Mutating an Antibody Fv Against 40S Ribosomal Protein S7

The target was 40S ribosomal protein S7: MSAAVKVLSANPTELELQVAQAFIDLEANSDLKAELRPLQFKSVKEIEVSGNKKAIVILVPVSLLSAYHKVQIRLTRELEKKFPDQHVVFLAERRILPKPARGSRLGQKRPKSRTLTAVHEKILDDLVFPTEIVGKRVRYCVGGNKIAKVLLDSKDSTNIDYKLETFQSIYQKLTGKQVVFEIPSKTL

The starting Fv, numbered sequentially along each chain, was: VH: QVHLVQSGAEVKKPGASVKVSCKASGYTFTKRGIHWVRQAPGQRLEWMGWIFLKIGATRYSQKFQDRVTITRDTSASTAYMELSSLRSEDTAVYYCALRTRDDWSSGFDIWGQGTMVTVSS VL: DIVMTQSPDSLAVSLGERATINCKSSQNPYIFILGKSVLAWYQQKPGQPPKLLFYWASTRASGVPDRFSGSGSGTDFTLTISSLQAEDVAVYYCHQEGERSLTFGGGTKVEIK

Folding the sequences together gives this model.
């Protein structure tokens, strides 16, 4: 099976083909064949994050997101073995529709799911999977800056706790918003 | 510096096949997709397919998939495009092209000189 | 499948005057994670392969004169030649990559009036 079948981009980069080949190799050489067979991705972007770290961000169709979730923990670990200096992160591609002009009589109402706020919230959900967000609060700092504090469920948090700084950097680069992820103490 | 050099012009009869070569020189050729694009006289550019020389992965446009085969010779740094069952409407200039940037910049910044293929009785 | 529509089909412009070429895509080429509209422009002179002018809609390729500019957002994109020169007589194409295929516009021929 050719690696080209895994990438939806018409003119793939070398990195996209390397990731596509990794999907094919894992499909052939592991017990994940059934779970990986239907998976495809749109694109791959290497993003520099805080410090000397890099992240491989894999952009997937929203229609395949549930299929990705079934295998994502193992797939992430296997991909990080193949790309050992980089964290692997999955995001679903979502479009943001513009806010209708005030007083417009000709615009169709847009779904809430296509608003800037809703898409940014879904990015947070994608970043921290399989961990769930249990709370979010905004801290207003001296000087007018604000930081969203996002509280994560401690259950399953060991799957992502080594990447929290990476998630914060990616979110800031994609949305311009500052976020801090926190995992409450298990003794609370 | 990357260069793409194509084989010379060809004249073919209907029903025949043509095989056009594209020799890549420079240090990026194995790490990029080589694309094939054709242009009939006075017509728009049409994408036919691509090949990555290093791994041999290919993709064909739906229009040409039944008649086009793209192959490679890695030791010669050469891609080949073969079009079978030629018709008069296949008369065109055939280009190979690549993108030297390995990102989503889209567009091809390196083109071969083109190969005129004429199909006539 | 992506349909790319250029207008006008041909354009006659006096030397030193502005030429404006439009491209409309049936699919928005904006990529959120990249922050760019992934659209390219080419110039093609008779007997020559196409020459890349712009990528990411507005990013100038190497060696392209300052009188050329690319702009646009959403599905509507524009190539502008601020002061037409004799060497700018050519056919201009826009280009977009879709899922598993690549599409070129129909072209706009620019001539001296």
């Amino acid at each position: 099976m050719s690696a080209a079948v895994k990438v939806l981009s018409a003119n793939p980069t070398e990195l996209e083909l390397q990731v596509a080949q990794a999907f094919i190799d894992l499909e052939a050489n592991s017990d994940l064949k059934a779970e990986l067979r239907p998976l495809q991705f749109k694109s791959v972007k290497e993003i520099e994050v805080s410090g000397n770290k890099k992240a491989i961000v894999i952009l997937v169709p929203v229609s395949l997101l549930s299929a990705y979730h079934k295998v994502q923990i193992r797939l992430t670990r296997e991909l990080e073995k193949k790309f050992p200096d980089q964290h692997v992160v999955f995001l679903a591609e979502r479009r943001i529709l513009p806010k209708p002009a005030r007083g417009s009589r000709l615009g169709q109402k847009r779904p809430k799911s296509r608003t800037l706020t809703a898409v940014h919230e879904k990015i947070l959900d994608d970043l921290v999977f399989p961990t769930e967000i249990v709370g979010k609060r905004v801290r207003y700092c001296v000087g007018g800056n604000k930081i969203a504090k996002v509280l994560l469920d401690s259950k399953d948090s060991t799957n992502i706790d080594y990447k929290l700084e990476t998630f914060q950097s990616i979110y800031q680069k994609l949305t311009g918003k500052q976020v801090v992820f926190e995992i409450p103490s298990k003794t609370l | 510096q990357v260069h793409l050099v194509q084989s010379g012009a060809e004249v073919k009869k209907p029903g025949a096949s043509v095989k056009v070569s594209c020799k890549a020189s420079g240090y990026t050729f194995t790490k990029r997709g080589i694309h094939w694009v054709r242009q009939a006289p006075g017509q728009r550019l049409e994408w036919m397919g691509w090949i990555f020389l290093k791994i041999g992965a290919t993709r064909y446009s739906q229009k040409f998939q039944d008649r086009v085969t793209i192959t490679r010779d890695t030791s010669a740094s050469t891609a080949y495009m073969e079009l079978s069952s030629l018709r008069s409407e296949d008369t065109a200039v055939y280009y190979c092209a690549l993108r030297t940037r390995d990102d989503w910049s889209s567009g091809f910044d390196i083109w071969g000189q083109g190969t005129m293929v004429t199909v006539s009785s | 499948d992506i349909v790319m529509t250029q207008s006008p089909d041909s354009l006659a412009v006096s030397l030193g005057e502005r030429a404006t070429i439009n491209c409309k895509s049936s699919q928005n080429p904006y990529i959120f994670i990249l922050g760019k509209s992934v659209l390219a422009w080419y110039q093609q002179k008779p007997g020559q392969p196409p020459k890349l002018l712009f990528y990411w809609a507005s990013t100038r390729a190497s060696g392209v004169p300052d009188r050329f500019s690319g702009s646009g957002s959403g599905t509507d994109f524009t190539l502008t030649i601020s002061s037409l020169q004799a060497e700018d007589v050519a056919v201009y194409y826009c280009h977009q990559e879709g899922e598993r295929s690549l599409t070129f516009g129909g072209g706009t021929k620019v001539e001296i009036k």

All structures were computer models, and all effects on binding were predicted from those models rather than measured.

The first trial, heavy-chain D103E, brought predicted affinity down from that of the starting design. Heavy-chain Asp103 had only grazed target Thr13, and the glutamate variant could not be placed on the target with confidence. The mutation kept the charge and added one methylene group, and so marginal a contact did not explain the loss.

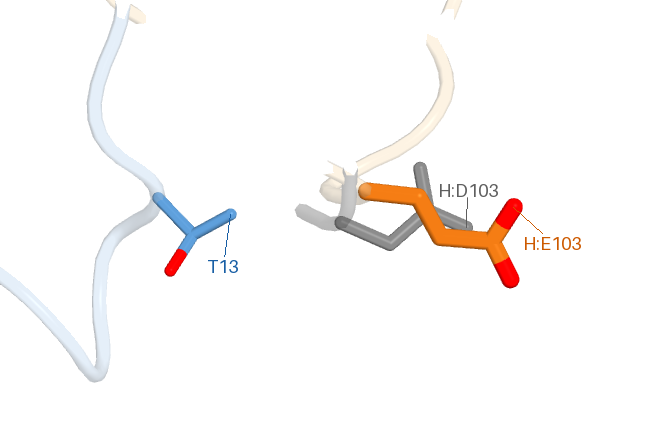
Heavy-chain D103E beside target Thr13, with the old side chain in gray, the new one in orange and the target in blue. In every panel, a dashed line is a polar contact in that particular model; some don't hold up in repeat predictions, and the text doesn't count them.

The binder bearing heavy-chain D102T was predicted to engage the target far less tightly than the running best, still the starting design. Heavy-chain Asp102 had rested against target Thr13 and Glu14 and hydrogen-bonded to the Glu14 backbone. Threonine removed a close pairing of negative charges, yet gave no reliable bound structure. The aspartate's contacts may have outweighed that repulsion here.

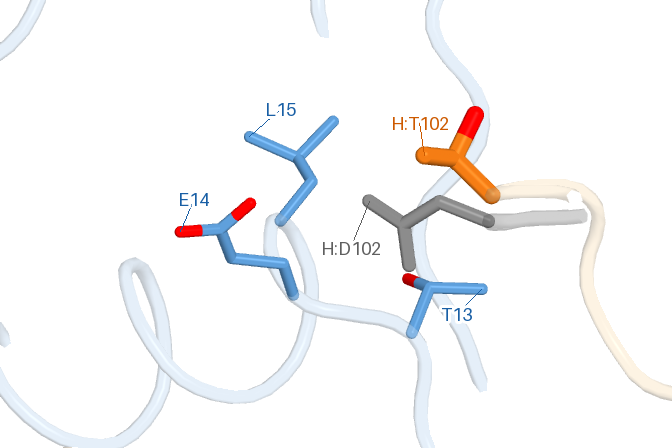
Heavy-chain D102T, laid onto the earlier design's pose, with target Thr13, Glu14 and Leu15.

With the running best as the baseline, light-chain I33E sharply lowered predicted affinity. Light-chain Ile33 had lain against target Lys45, Ile47, Val57, Leu59 and Leu174, a largely hydrophobic patch. The variant's placement was uncertain, but burying a carboxylate there would probably cost more in lost hydration than the nearby lysine could repay.

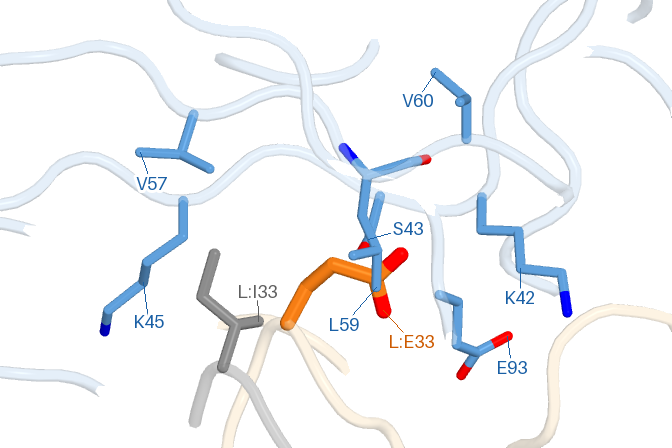
Light-chain I33E, laid onto the earlier design's pose, with target residues including Lys45, Val57 and Leu59.

Heavy-chain H35L was modeled next, and it appeared to impair binding severely. Heavy-chain His35 had both touched and hydrogen-bonded to Asn11, in a target loop. No dependable complex emerged with leucine, whose side chain cannot form hydrogen bonds and presumably left the asparagine short of a polar partner.

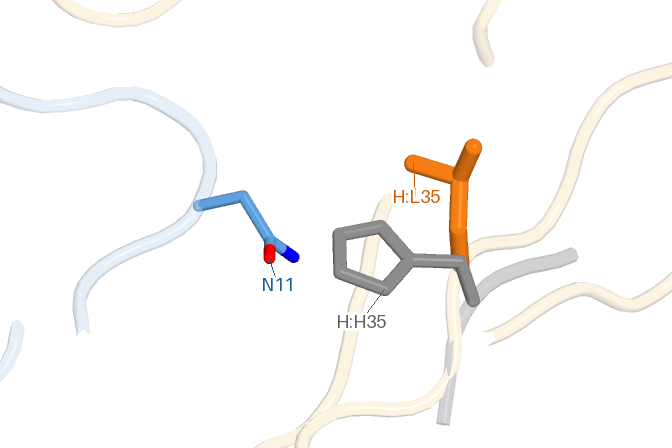
Heavy-chain H35L beside target Asn11.

Light-chain I33F sent predicted affinity steeply up, and the variant became the running best. Phenylalanine kept the isoleucine's contacts with target Lys45, Val57 and Leu59, while trading Ile47 and Leu174 for the strand residues Ser43 and Val44. Heavy-chain Trp104 gave up those same strand residues and met target Thr13, and light-chain Tyr30 reached target Arg95. The broad aromatic ring probably covered the strand surface better than the branched isoleucine had.

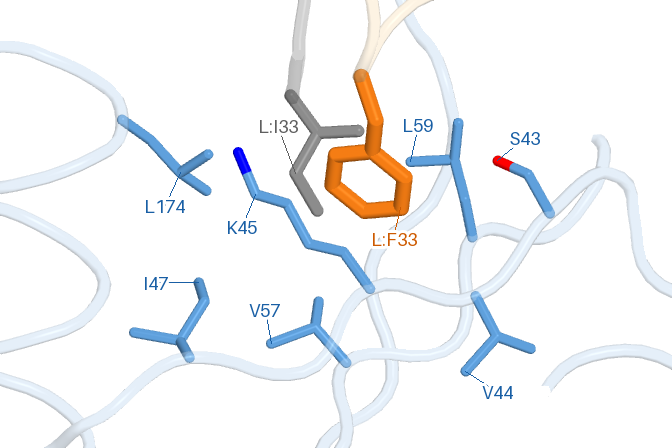
Light-chain I33F with target Ser43, Val44, Lys45, Ile47, Val57, Leu59 and Leu174.

The binder bearing heavy-chain R99S was predicted to engage the target more tightly than the running best, and the mutation was carried forward with light-chain I33F. Heavy-chain Arg99, in CDR-H3, had hydrogen-bonded to target Asn11 and to the backbone of Asn11 and Pro12, whereas serine made no lasting contact. Heavy-chain Ile55 gained contact with target Leu17, but heavy-chain Asp102 and Trp104 lost their hydrogen bonds to the target. These changes did not readily explain the gain, although burying a bulky, charged arginine may have cost more than its bonds returned.

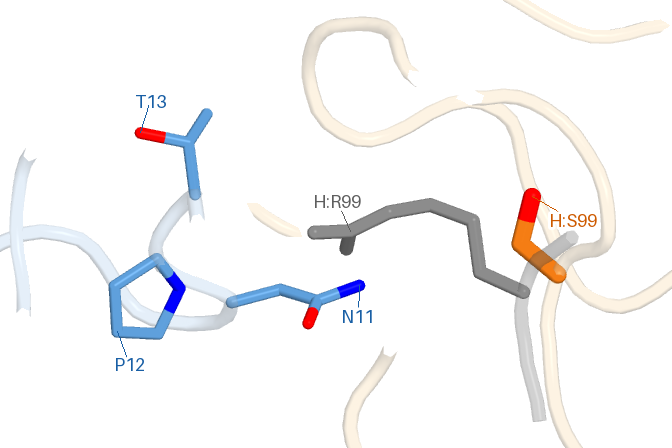
Heavy-chain R99S with target Asn11, Pro12 and Thr13.

Relative to this new running best, light-chain F33L lowered predicted affinity. Light-chain Phe33 now touched target Leu174 as well as Ser43, Val44, Lys45, Val57 and Leu59. Leucine held the middle of that patch but missed Ser43 and Leu174, suggesting that a smaller hydrophobic side chain could do only part of the ring's work.

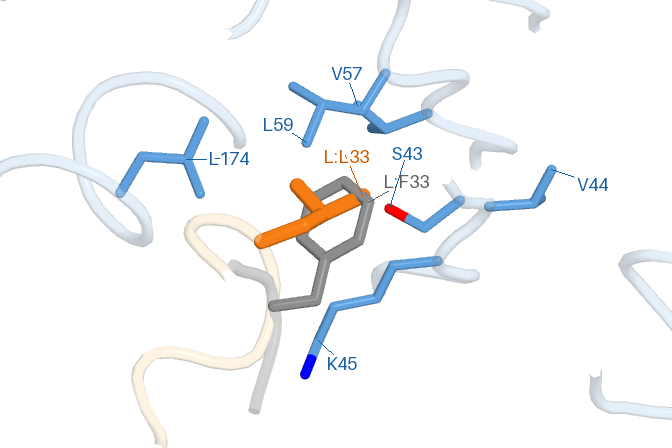
Light-chain F33L with target Ser43, Val44, Lys45, Val57, Leu59 and Leu174.

When light-chain G98Q was modeled, it appeared to impair binding. The backbone of light-chain Gly98, in CDR-L3, had hydrogen-bonded to the backbone of target Ala10. Glutamine scarcely reached that residue, and heavy-chain Arg59 also lost its bond to it. Glycine's small size and flexibility probably allowed the two backbones to approach closely.

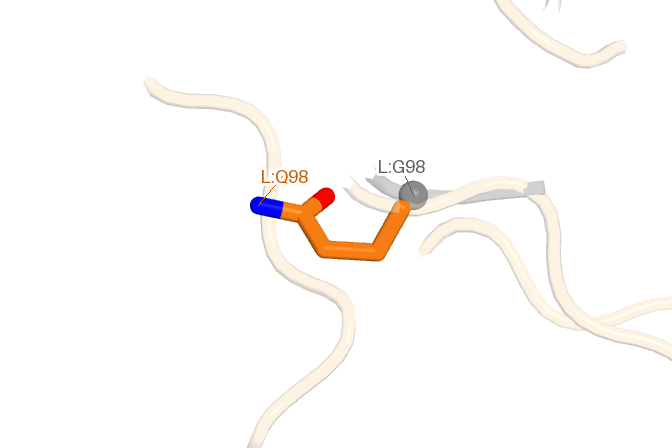
Light-chain G98Q, with no target residue near enough to be drawn.

Light-chain L102W sent predicted affinity steeply down. Light-chain Leu102 had rested on target Ala10, and tryptophan kept that contact while adding a hydrogen bond to the Ala10 backbone and contact with Asn11. However, light-chain Glu97 lost its hydrogen bond to target Asn11, heavy-chain Arg59 lost its bond to target Ala10, and light-chain Phe33 left target Val44. The large indole seemed to win its contacts at the expense of its neighbors.

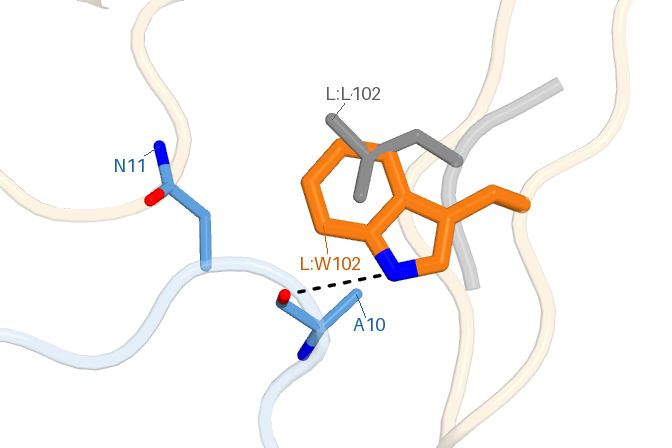
Light-chain L102W with target Ala10 and Asn11.

The binder bearing light-chain F33I was predicted to hold the target far less tightly than the running best. The restored isoleucine touched target Lys45, Leu59 and Leu174 but not Ser43, Val44 or Val57. A new hydrogen bond from heavy-chain Ser99 to target Asn11 evidently did not compensate. The ring's modeled advantage therefore held with either arginine or serine at heavy-chain position 99.

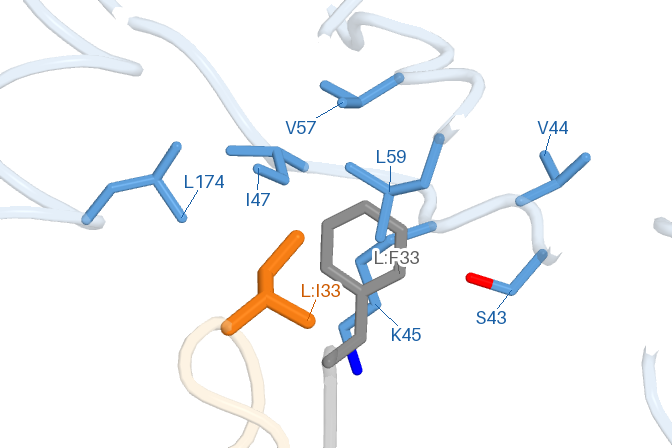
Light-chain F33I with target Ser43, Val44, Lys45, Ile47, Val57, Leu59 and Leu174.

With the running best as the baseline, heavy-chain F52R kept predicted affinity about level and was not retained. Heavy-chain Phe52, in CDR-H2, had leaned on Glu14 and Leu17 in a target helix. Arginine kept the Leu17 contact and exchanged Glu14 for hydrogen bonds to target Asn11 and the Pro12 backbone, while heavy-chain Trp104 lost touch with target Lys45. The polar gains may have roughly offset the lost packing.

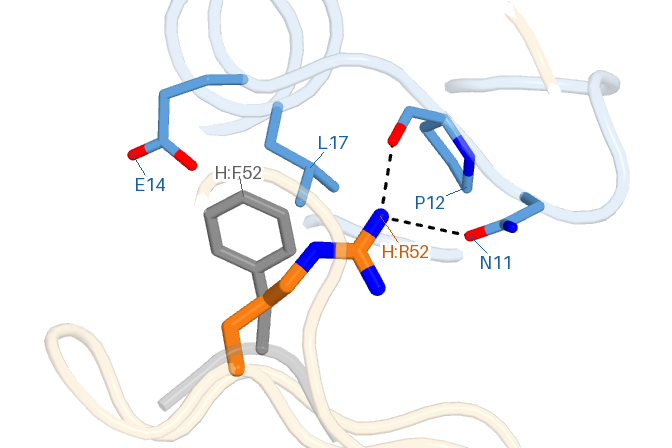
Heavy-chain F52R with target Asn11, Pro12, Glu14 and Leu17.

The next mutation modeled was light-chain F33N, which appeared to weaken binding greatly. Of the patch that phenylalanine had covered, asparagine reached only target Leu59, and the adjacent light-chain Phe32 lost its own contact with that residue. A short polar amide was probably unable either to span or to match this largely nonpolar surface.

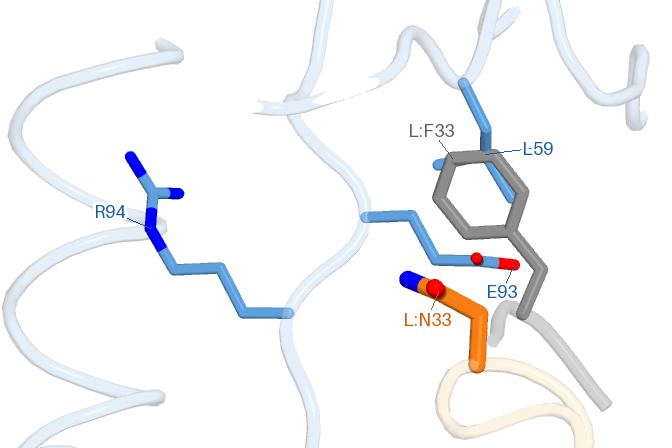
Light-chain F33N, with the old binder laid onto the new pose, near target Leu59, Glu93 and Arg94.

For heavy-chain T58F, predicted affinity was essentially flat, and the running best stayed as it was. Heavy-chain Thr58 had only brushed target Ser2 and Ala4. Phenylalanine settled against Ser2 and hydrogen-bonded to it through its own backbone. A small polar residue near the end of the target chain presumably offered the ring little surface to bury.

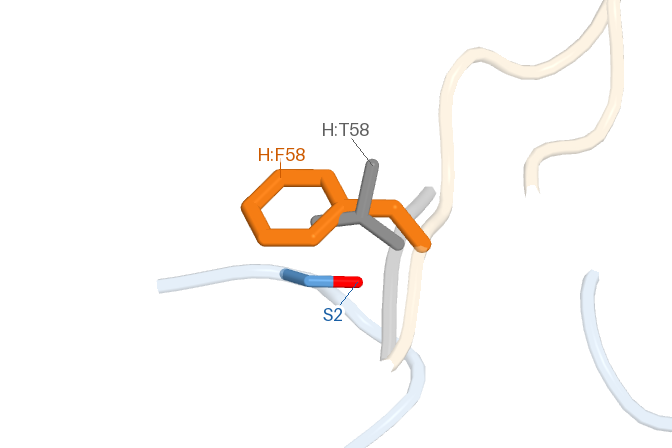
Heavy-chain T58F beside target Ser2.

The binder bearing heavy-chain R59Q was predicted to engage the target less tightly than the running best. Heavy-chain Arg59 had hydrogen-bonded to the target backbone at Ala4, Val7, Ser9 and Ala10, whereas glutamine made only glancing contact with Ala4. New contacts from light-chain Arg100 and heavy-chain Trp104 did not make up the difference. Arginine's reach and its several hydrogen-bond donors probably suited this run of backbone carbonyls better than a shorter, neutral amide did.

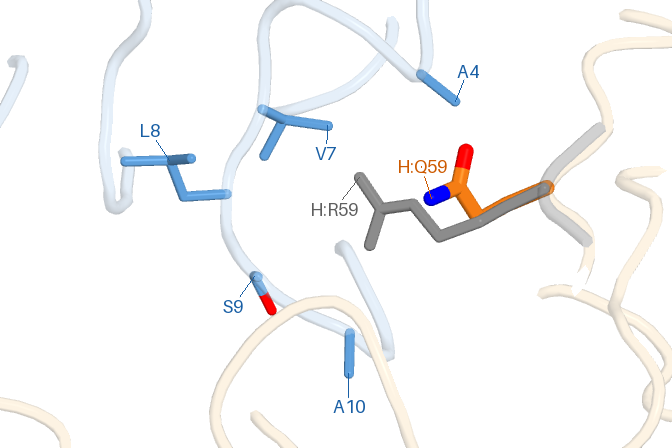
Heavy-chain R59Q with target Ala4, Val7, Leu8, Ser9 and Ala10.

The best design overall combined light-chain I33F with heavy-chain R99S. Its interface was modeled with confidence, and it was predicted to bind far better than the starting design.

Its sequence was: VH: QVHLVQSGAEVKKPGASVKVSCKASGYTFTKRGIHWVRQAPGQRLEWMGWIFLKIGATRYSQKFQDRVTITRDTSASTAYMELSSLRSEDTAVYYCALSTRDDWSSGFDIWGQGTMVTVSS VL: DIVMTQSPDSLAVSLGERATINCKSSQNPYIFFLGKSVLAWYQQKPGQPPKLLFYWASTRASGVPDRFSGSGSGTDFTLTISSLQAEDVAVYYCHQEGERSLTFGGGTKVEIK

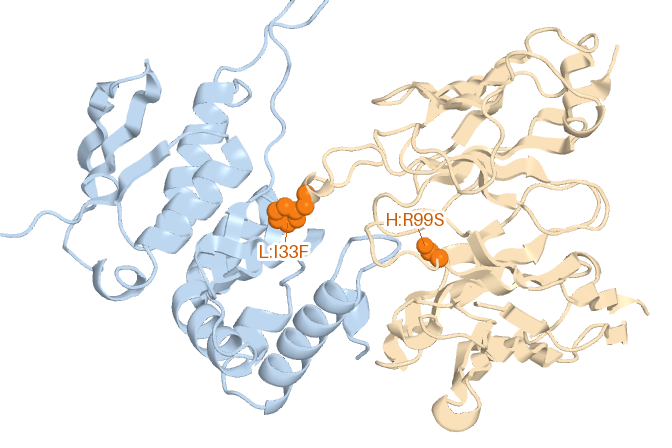
The whole final complex, with the target in pale blue, the binder in pale orange and the side chains introduced by light-chain I33F and heavy-chain R99S as orange spheres.

Taken together, the predictions favored a binder that matched two different target surfaces. The patch around target Val44, Lys45, Val57 and Leu59 called for a broad hydrophobic side chain at light-chain position 33. Phenylalanine did best, leucine worse, and isoleucine, asparagine and glutamate far worse. The target loop around Ala10 and Asn11 called instead for well-placed hydrogen bonds and a close fit, supplied by heavy-chain His35 and Arg59 and light-chain Gly98 and Leu102. Heavy-chain Trp50 and Trp104 and light-chain Glu97 also lined the interface, but were never varied.

In CDR-H3, the predictions preferred a small serine to arginine at heavy-chain position 99. They also favored keeping heavy-chain Asp102 and Asp103, although each was tested only once, in the starting design. Heavy-chain positions 52 and 58 tolerated the replacements tried without benefit. The changes to avoid, on this evidence, were polar or acidic side chains on the hydrophobic patch, extra bulk at light-chain positions 98 and 102, and loss of the hydrogen bonds made by heavy-chain His35 and Arg59.